User: The target is a MoaD/ThiS family protein from a Gammaproteobacteria bacterium.

Target sequence: MAVVILQSDFARRHTGGQTTLEVNASDYGSLLAVLDRRYPGLAVSLGVGMAVAIDGEIFPTPLLQAVGPDSEVHFLPVIGGG

Starting nanobody, numbered sequentially along the chain: QVQLQESGGGLVQAGGSLRLSCAASGNDFSTIAFGWYRQAPGKEREFVAAIGKDGSTVYADSVKGRFTISRDNAKNTVYLQMNSLKPEDTAVYYCASLNRPYWGQGTQVTVSS

Here is the predicted structure of the unmutated complex.
């Protein structure tokens, strides 16, 4: 399972405070779909004001990036949520 | 696994500059993305900047144009150059690895008006 890491204030607002989520997915798009199924609306919230670190690479706009069972996916809030 | 130690914090007047260092020990420094986060009193920890293994960078809007993250793979060190400091930048600054989030102990930065 890939591991998704969220900042605590985002997690409090959107995932009930869970900052670490395990996701079975093979690419970024499928990962977002799984997360949105668990938490309706999460994919939209993750698509705004975020950069993504996947396995040591940083993506300002997520592409069709592959995700493996050992991948770590960090969402980095680049726009202040005020 | 990576162990992190921050240094370079201190007291500085507004408009001044500081450079923070994050010494990393352990394996695989060159394959890991690193970030800086900060936590002001009474506030939650917030993202400041990150640098990828290829040297690509991303910044929070509040620090863009004033702060520069860099890395030196030969010295296993990540830096945060902070210019044009404001009192609002007062916080404990944490270095973090972004492959498995390990935090340093933090270094205090205090910006006086």
């Amino acid at each position: 399972m890939a591991v998704v890491i969220l900042q605590s204030d985002f997690a409090r607002r959107h995932t009930g405070g869970q900052t670490t989520l395990e996701v079975n997915a093979s690419d970024y798009g499928s990962l977002l779909a799984v997360l949105d199924r668990r938490y309706p609306g999460l994919a939209v919230s993750l698509g705004v004001g975020m950069a993504v670190a996947i396995d040591g690479e940083i993506f300002p706009t997520p592409l069709l990036q592959a995700v493996g069972p050992d991948s770590e996916v960090h969402f980095l809030p680049v726009i202040g949520g005020g | 696994q990576v162990q992190l130690q921050e240094s370079g914090g201190g007291l500085v007047q507004a408009g001044g500059s500081l450079r923070l260092s994050c010494a990393a020990s352990g394996n695989d420094f060159s394959t890991i993305a690193f970030g800086w986060y900060r936590q002001a009193p009474g506030k939650e920890r917030e993202f400041v900047a990150a640098i990828g293994k290829d040297g690509s960078t991303v910044y929070a809007d509040s620090v863009k144009g004033r702060f520069t993250i860099s890395r030196d793979n030969a010295k296993n060190t990540v830096y945060l150059q902070m210019n044009s400091l404001k009192p609002e930048d007062t916080a404990v600054y944490y270095c973090a690895s972004l492959n498995r989030p390990y935090w340093g102990q933090g270094t205090q930065v205090t910006v006086s008006s």

Reply: Every structure here, and every gain, loss or lack of change, is computed rather than measured.

User: With the starting nanobody as the reference, what does I32S/G52S do?

Reply: This mutant is far less likely to bind, by the model. In the reference, I32 in CDR1 and G52 in CDR2 graze the target's loop residue G56, and G52 also brushes target I58. The mutant has no reliable placement. Serine may crowd the glycine's space or weaken CDR1's hydrophobic support.

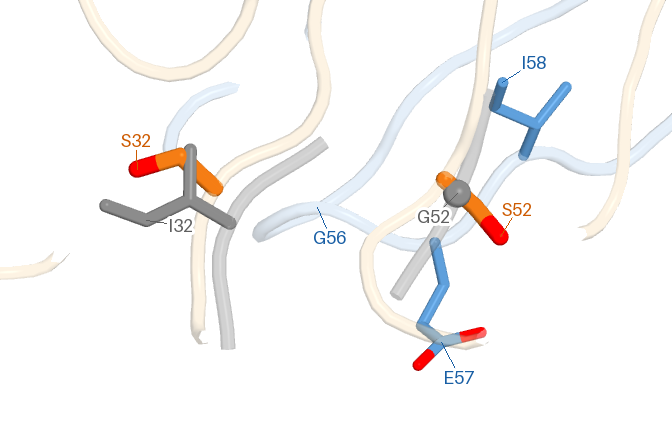
G52S and I32S near target G56, E57 and I58, with old side chains gray, new ones orange and target residues blue. In every panel, a dashed line is a polar contact in that particular model; the discussion ignores those that don't recur across predictions.

User: What about V58L/L98D?

Reply: Expect a much weaker binder. V58 in CDR2 rests against target A51, I58 and V78, while L98 in CDR3 lies on target H74 and hydrogen-bonds to it through the backbone. The mutant finds no convincing pose. Leucine may overfill the valine's site, and aspartate puts charge where a nonpolar side chain fitted.

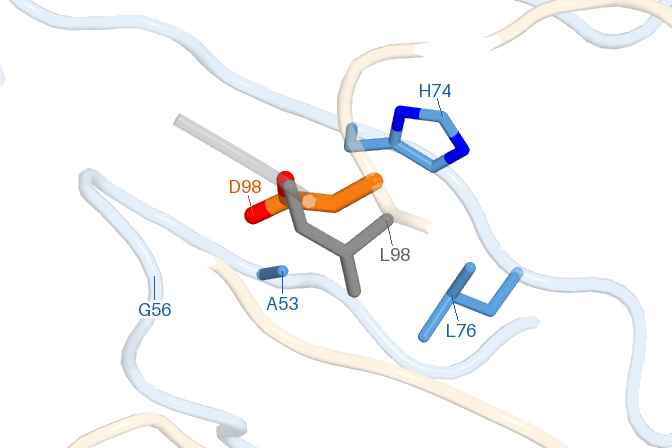
L98D beside target A53, G56, H74 and L76.

User: And G52N/L98N?

Reply: The model rates binding far less likely and cannot settle on a complex. Asparagine adds bulk where G52 lay near target G56 and I58, and polarity where L98 covered target H74. Either could be responsible.

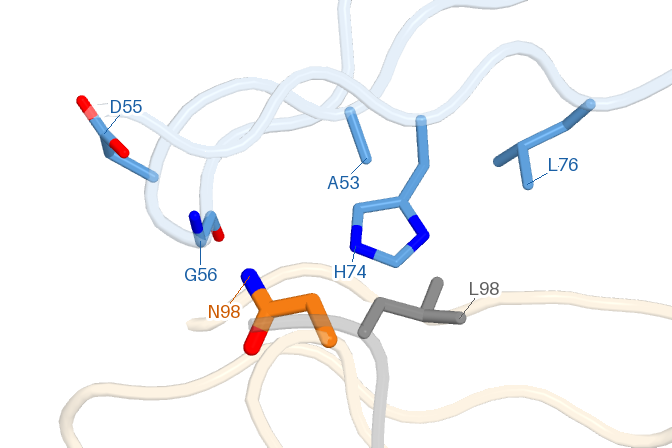
L98N overlaid on the reference pose, with target A53, D55, G56, H74 and L76.

User: How does S56G/T57P/P101S fare?

Reply: Predicted binding is about the same, so the reference stays. In CDR2, glycine skims target I58 as serine did, and position 57 has no lasting contact either way. S101 in CDR3 adds only light touches on target I5, E72 and H74. These positions seem peripheral.

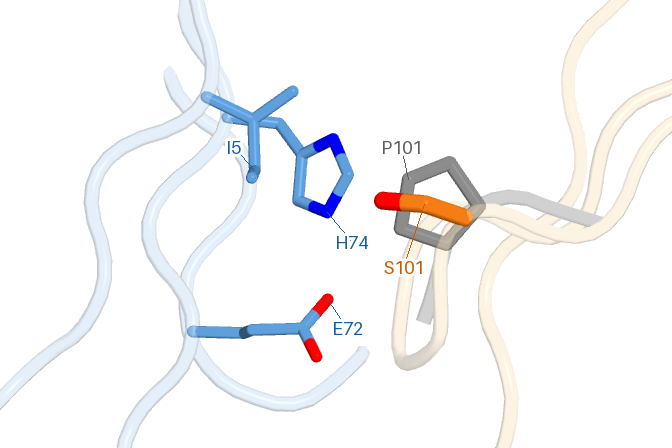
P101S near target I5, E72 and H74.

User: What happens with A50W/K53L?

Reply: A far weaker binder is expected, with no dependable pose. In CDR2, A50 sits just within reach of target I58 and L76, where tryptophan may not fit. K53 lies along target G56 and E57, with a backbone-to-backbone hydrogen bond to G56. Leucine would lose both its reach and its charge beside that glutamate.

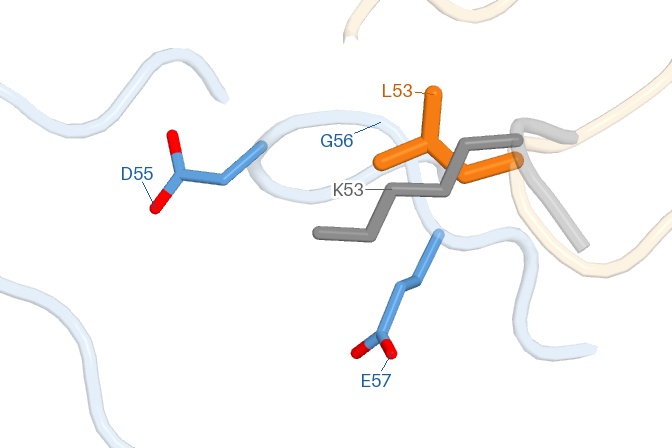
K53L overlaid on the reference pose, with target D55, G56 and E57.

User: What does K53N/L98Y/R100K give?

Reply: It is much less likely to bind, by the model, which offers no trustworthy arrangement. The original residues make backbone hydrogen bonds to target G56, H74 and E72, respectively. Such bonds need no particular side chain, but new side-chain shapes may keep the backbones from meeting.

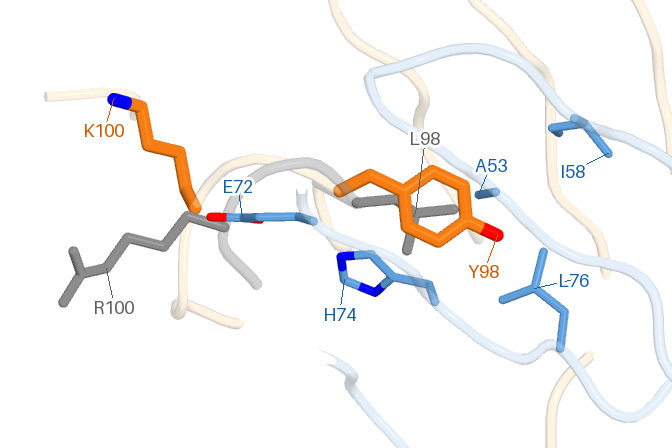
L98Y and R100K overlaid on the reference pose, with target A53, I58, E72, H74 and L76.

User: How about V58I/L98K?

Reply: This one is expected to be much weaker, and its position on the target is unresolved. Isoleucine adds just one carbon against target A51, I58 and V78, while lysine brings charge to the leucine's site on target H74. Lysine is the harsher change, but the effects cannot be separated.

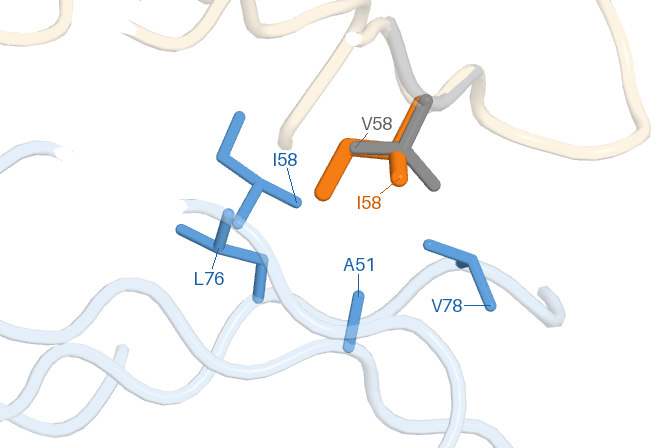
V58I overlaid on the reference pose, with target A51, I58, L76 and V78.

User: And A50N/K53R/L98K?

Reply: Binding becomes far less likely in the model, with no credible complex. Arginine keeps the positive charge near target E57, but asparagine brings polarity toward target I58 and L76, and the leucine on target H74 is again lost. Disturbed nonpolar packing is a plausible cause.

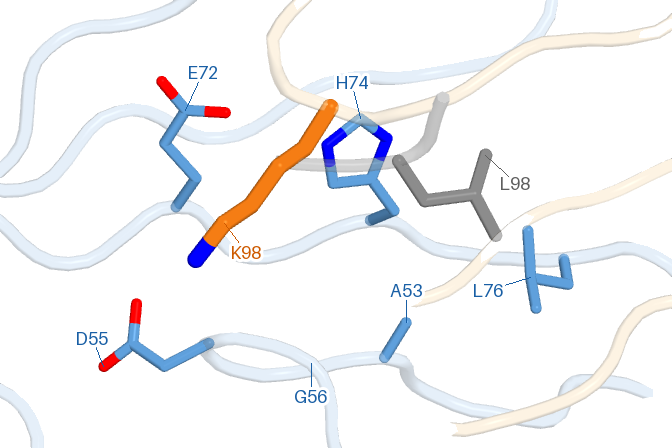
L98K overlaid on the reference pose, with target A53, D55, G56, E72, H74 and L76.

User: What is the result of Y59F/N99K?

Reply: The mutant is expected to be a stronger binder and becomes the reference. F59 in CDR2 grazes target V78, and K99 in CDR3 grazes target E72 and H74, just as their predecessors did. Nearby, binder Y102 gains a hydrogen bond to target E72. Lysine may suit that acidic neighbor, though neither edit is tested alone.

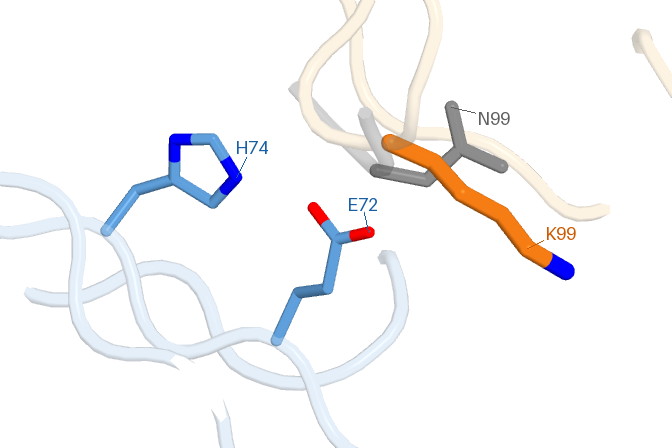
N99K beside target E72 and H74.

User: From there, what does A50S/K53R do?

Reply: By the model, it is far less likely to bind, and no clear pose emerges. Serine puts a hydroxyl near the nonpolar target I58 and L76, and arginine brings a broader tip to target G56 and E57. Both are conservative edits, so the fit at one or both sites may be exacting.

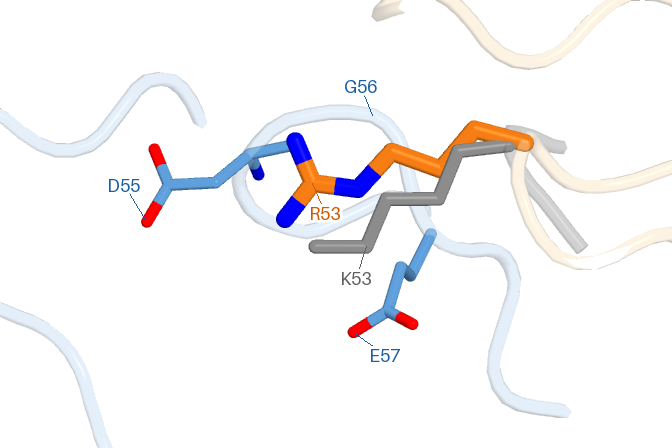
K53R beside target D55, G56 and E57.

User: What about S30K/R100H?

Reply: This mutant is more likely to bind, by the model, and takes over as the reference. Position 30 in CDR1 makes no steady contact before or after. H100 keeps the backbone hydrogen bond to target E72 and replaces arginine's salt bridge with another hydrogen bond. Binder P101 now rests on target H74. However, binder F47 loses its backbone bond to target Q7, and binder Y102 loses its hold on target I5 and E72. These mixed changes do not clearly explain the gain.

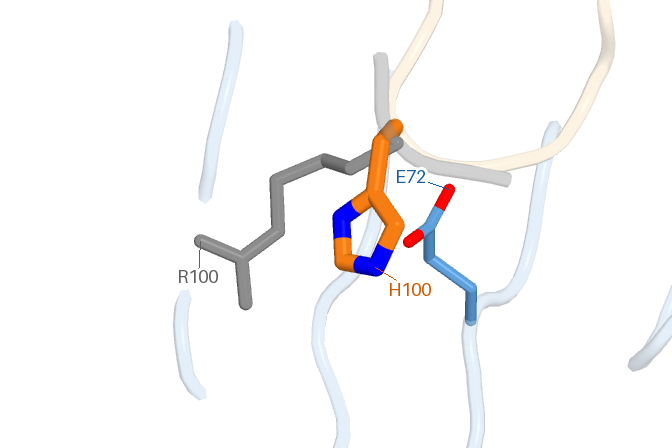
R100H beside target E72.

User: How does I32T/S56T/F59L compare?

Reply: It is expected to bind about as well, and the reference is unchanged. Binder T32 and L59 keep the faint contacts with target G56 and V78, respectively. Binder T56 now presses against target I58 and P60, and binder V58 also reaches P60. Like charges may offset that packing, since binder E44 approaches target D9 and binder D54 approaches target E57.

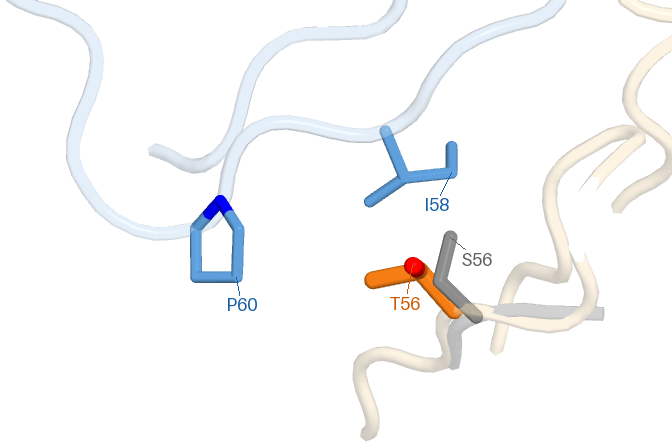
S56T beside target I58 and P60.

User: What follows from A33Y/I51M/V58K?

Reply: The prediction is a far weaker binder with no reliable placement. A33 in CDR1 sits against target G56, perhaps too closely for tyrosine. I51 in CDR2 only brushes target I58. Lysine replaces the compact V58 with a long, charged chain against the nonpolar target A51 and I58.

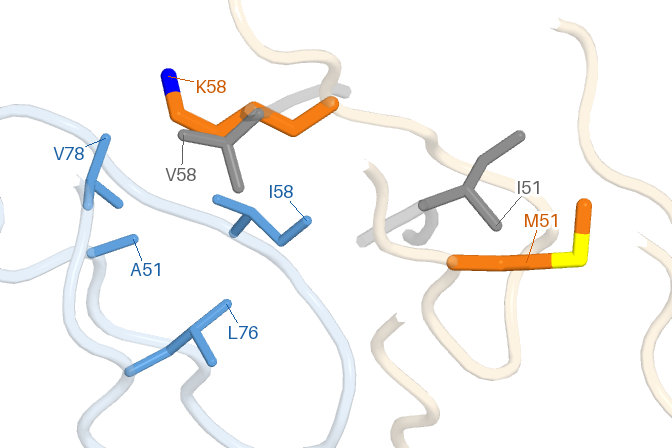
V58K and I51M near target A51, I58, L76 and V78.

User: And L98Y/H100N?

Reply: The model finds it much less likely to bind and leaves the pose uncertain. L98 nestles against target H74 and L76, where an aromatic ring may fit poorly. Asparagine can hydrogen-bond, but may not reproduce the histidine's geometry at target E72.

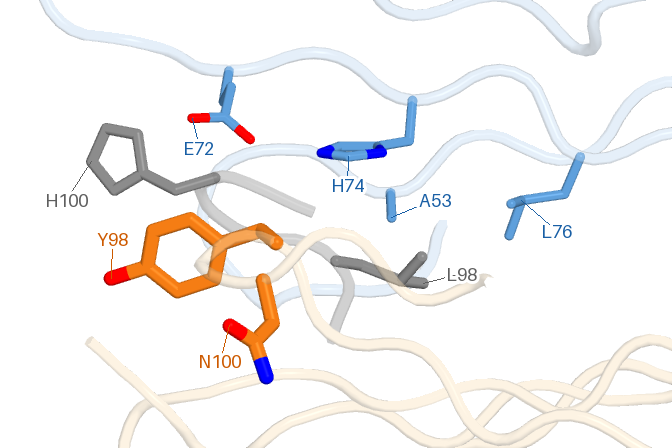
L98Y and H100N overlaid on the reference pose, with target A53, E72, H74 and L76.

User: What does T31L/L98M do?

Reply: It is expected to be a much weaker binder, without a convincing complex. Leucine replaces a polar CDR1 residue that skirts target D55 and G56. Methionine keeps position 98 nonpolar against target H74 and L76, so leucine's branched shape may matter there, unless T31L is the cause.

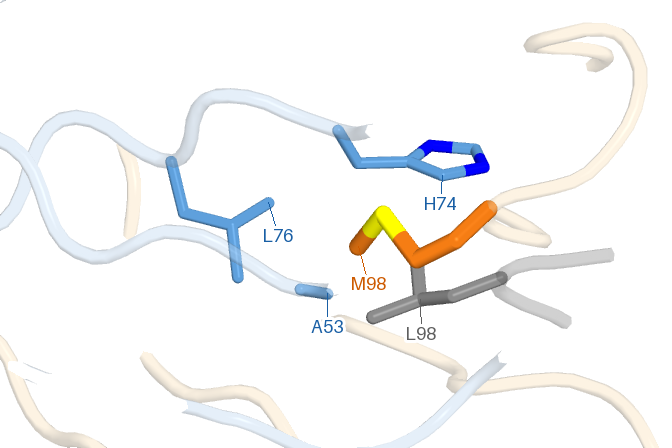
L98M beside target A53, H74 and L76.

User: How does D54S/S56G/P101S fare?

Reply: A stronger binder is expected, and it becomes the reference. D54 in CDR2 had no steady contact, whereas S54 hydrogen-bonds to target E57 and removes a negative charge near it. Binder G56 still skims target I58, and S101 trades proline's packing on target H74 for light contact with it and target I5. S56G/P101S was neutral alongside T57P, which points toward D54S, but the background differed and the edit is not isolated.

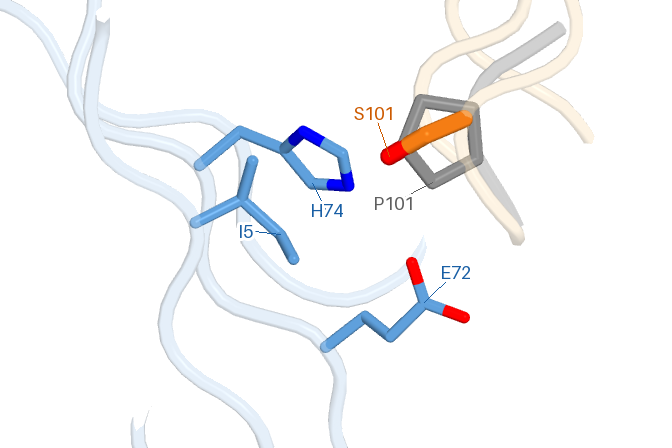
P101S near target I5, E72 and H74.

User: What about K53Y/K99R?

Reply: This mutant is far less likely to bind, by the model, so the reference stands. Y53 keeps the backbone bond to target G56 and the packing on target G56 and E57. It gains a hydrogen bond to E57 but loses lysine's bond to the backbone of target D55. R99 only grazes target D55, D70, E72 and H74. Losing lysine's particular fit at this acidic loop may matter, but the contacts hardly explain so large a drop.

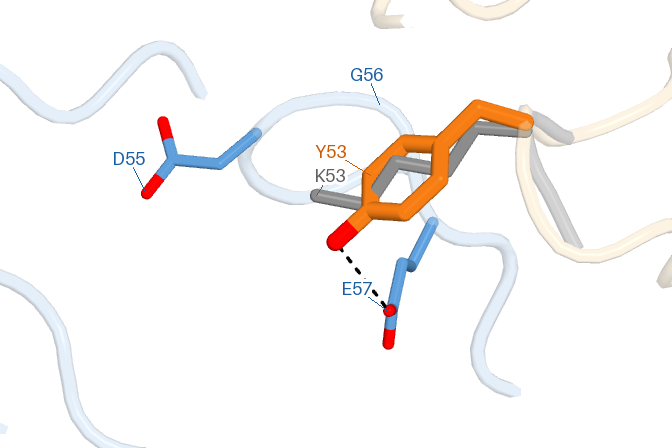
K53Y beside target D55, G56 and E57.

User: Which design is best overall, and what does this target want?

Reply: The best carries S30K/D54S/S56G/Y59F/N99K/R100H/P101S and is expected to be a far stronger binder than the start, with a confidently modelled interface.

Its sequence is: QVQLQESGGGLVQAGGSLRLSCAASGNDFKTIAFGWYRQAPGKEREFVAAIGKSGGTVFADSVKGRFTISRDNAKNTVYLQMNSLKPEDTAVYYCASLKHSYWGQGTQVTVSS

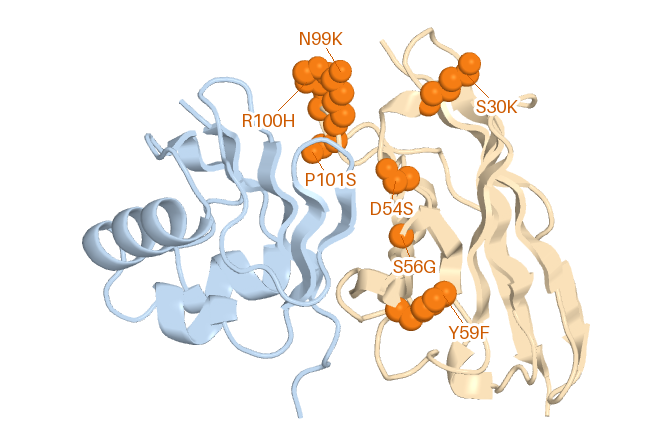
The whole final complex, with the target pale blue, the binder pale orange and side chains that differ from the start as orange spheres.

The predictions favor keeping the binder's backbone hydrogen bonds: R45 to target Q7, K53 to target G56, D61 to target V78, L98 to target H74 and H100 to target E72. They also favor closely fitting nonpolar side chains, with L98 on target H74 and L76, V58 on target A51 and I58, and A33 on target G56. In the unedited framework, F47 covers target L76, P77 and V78, and E44 forms a salt bridge with target R12.

Near the target's acidic D55, E57 and E72, the favored design has lysine at binder positions 53 and 99, serine at 54 and histidine at 100. The predictions argue against enlarging binder A33, A50 or G52, or replacing K53, V58 or L98, even with similar residues. Those edits always came with others, so individual blame is uncertain. Binder positions 56, 59 and 101 appear more forgiving.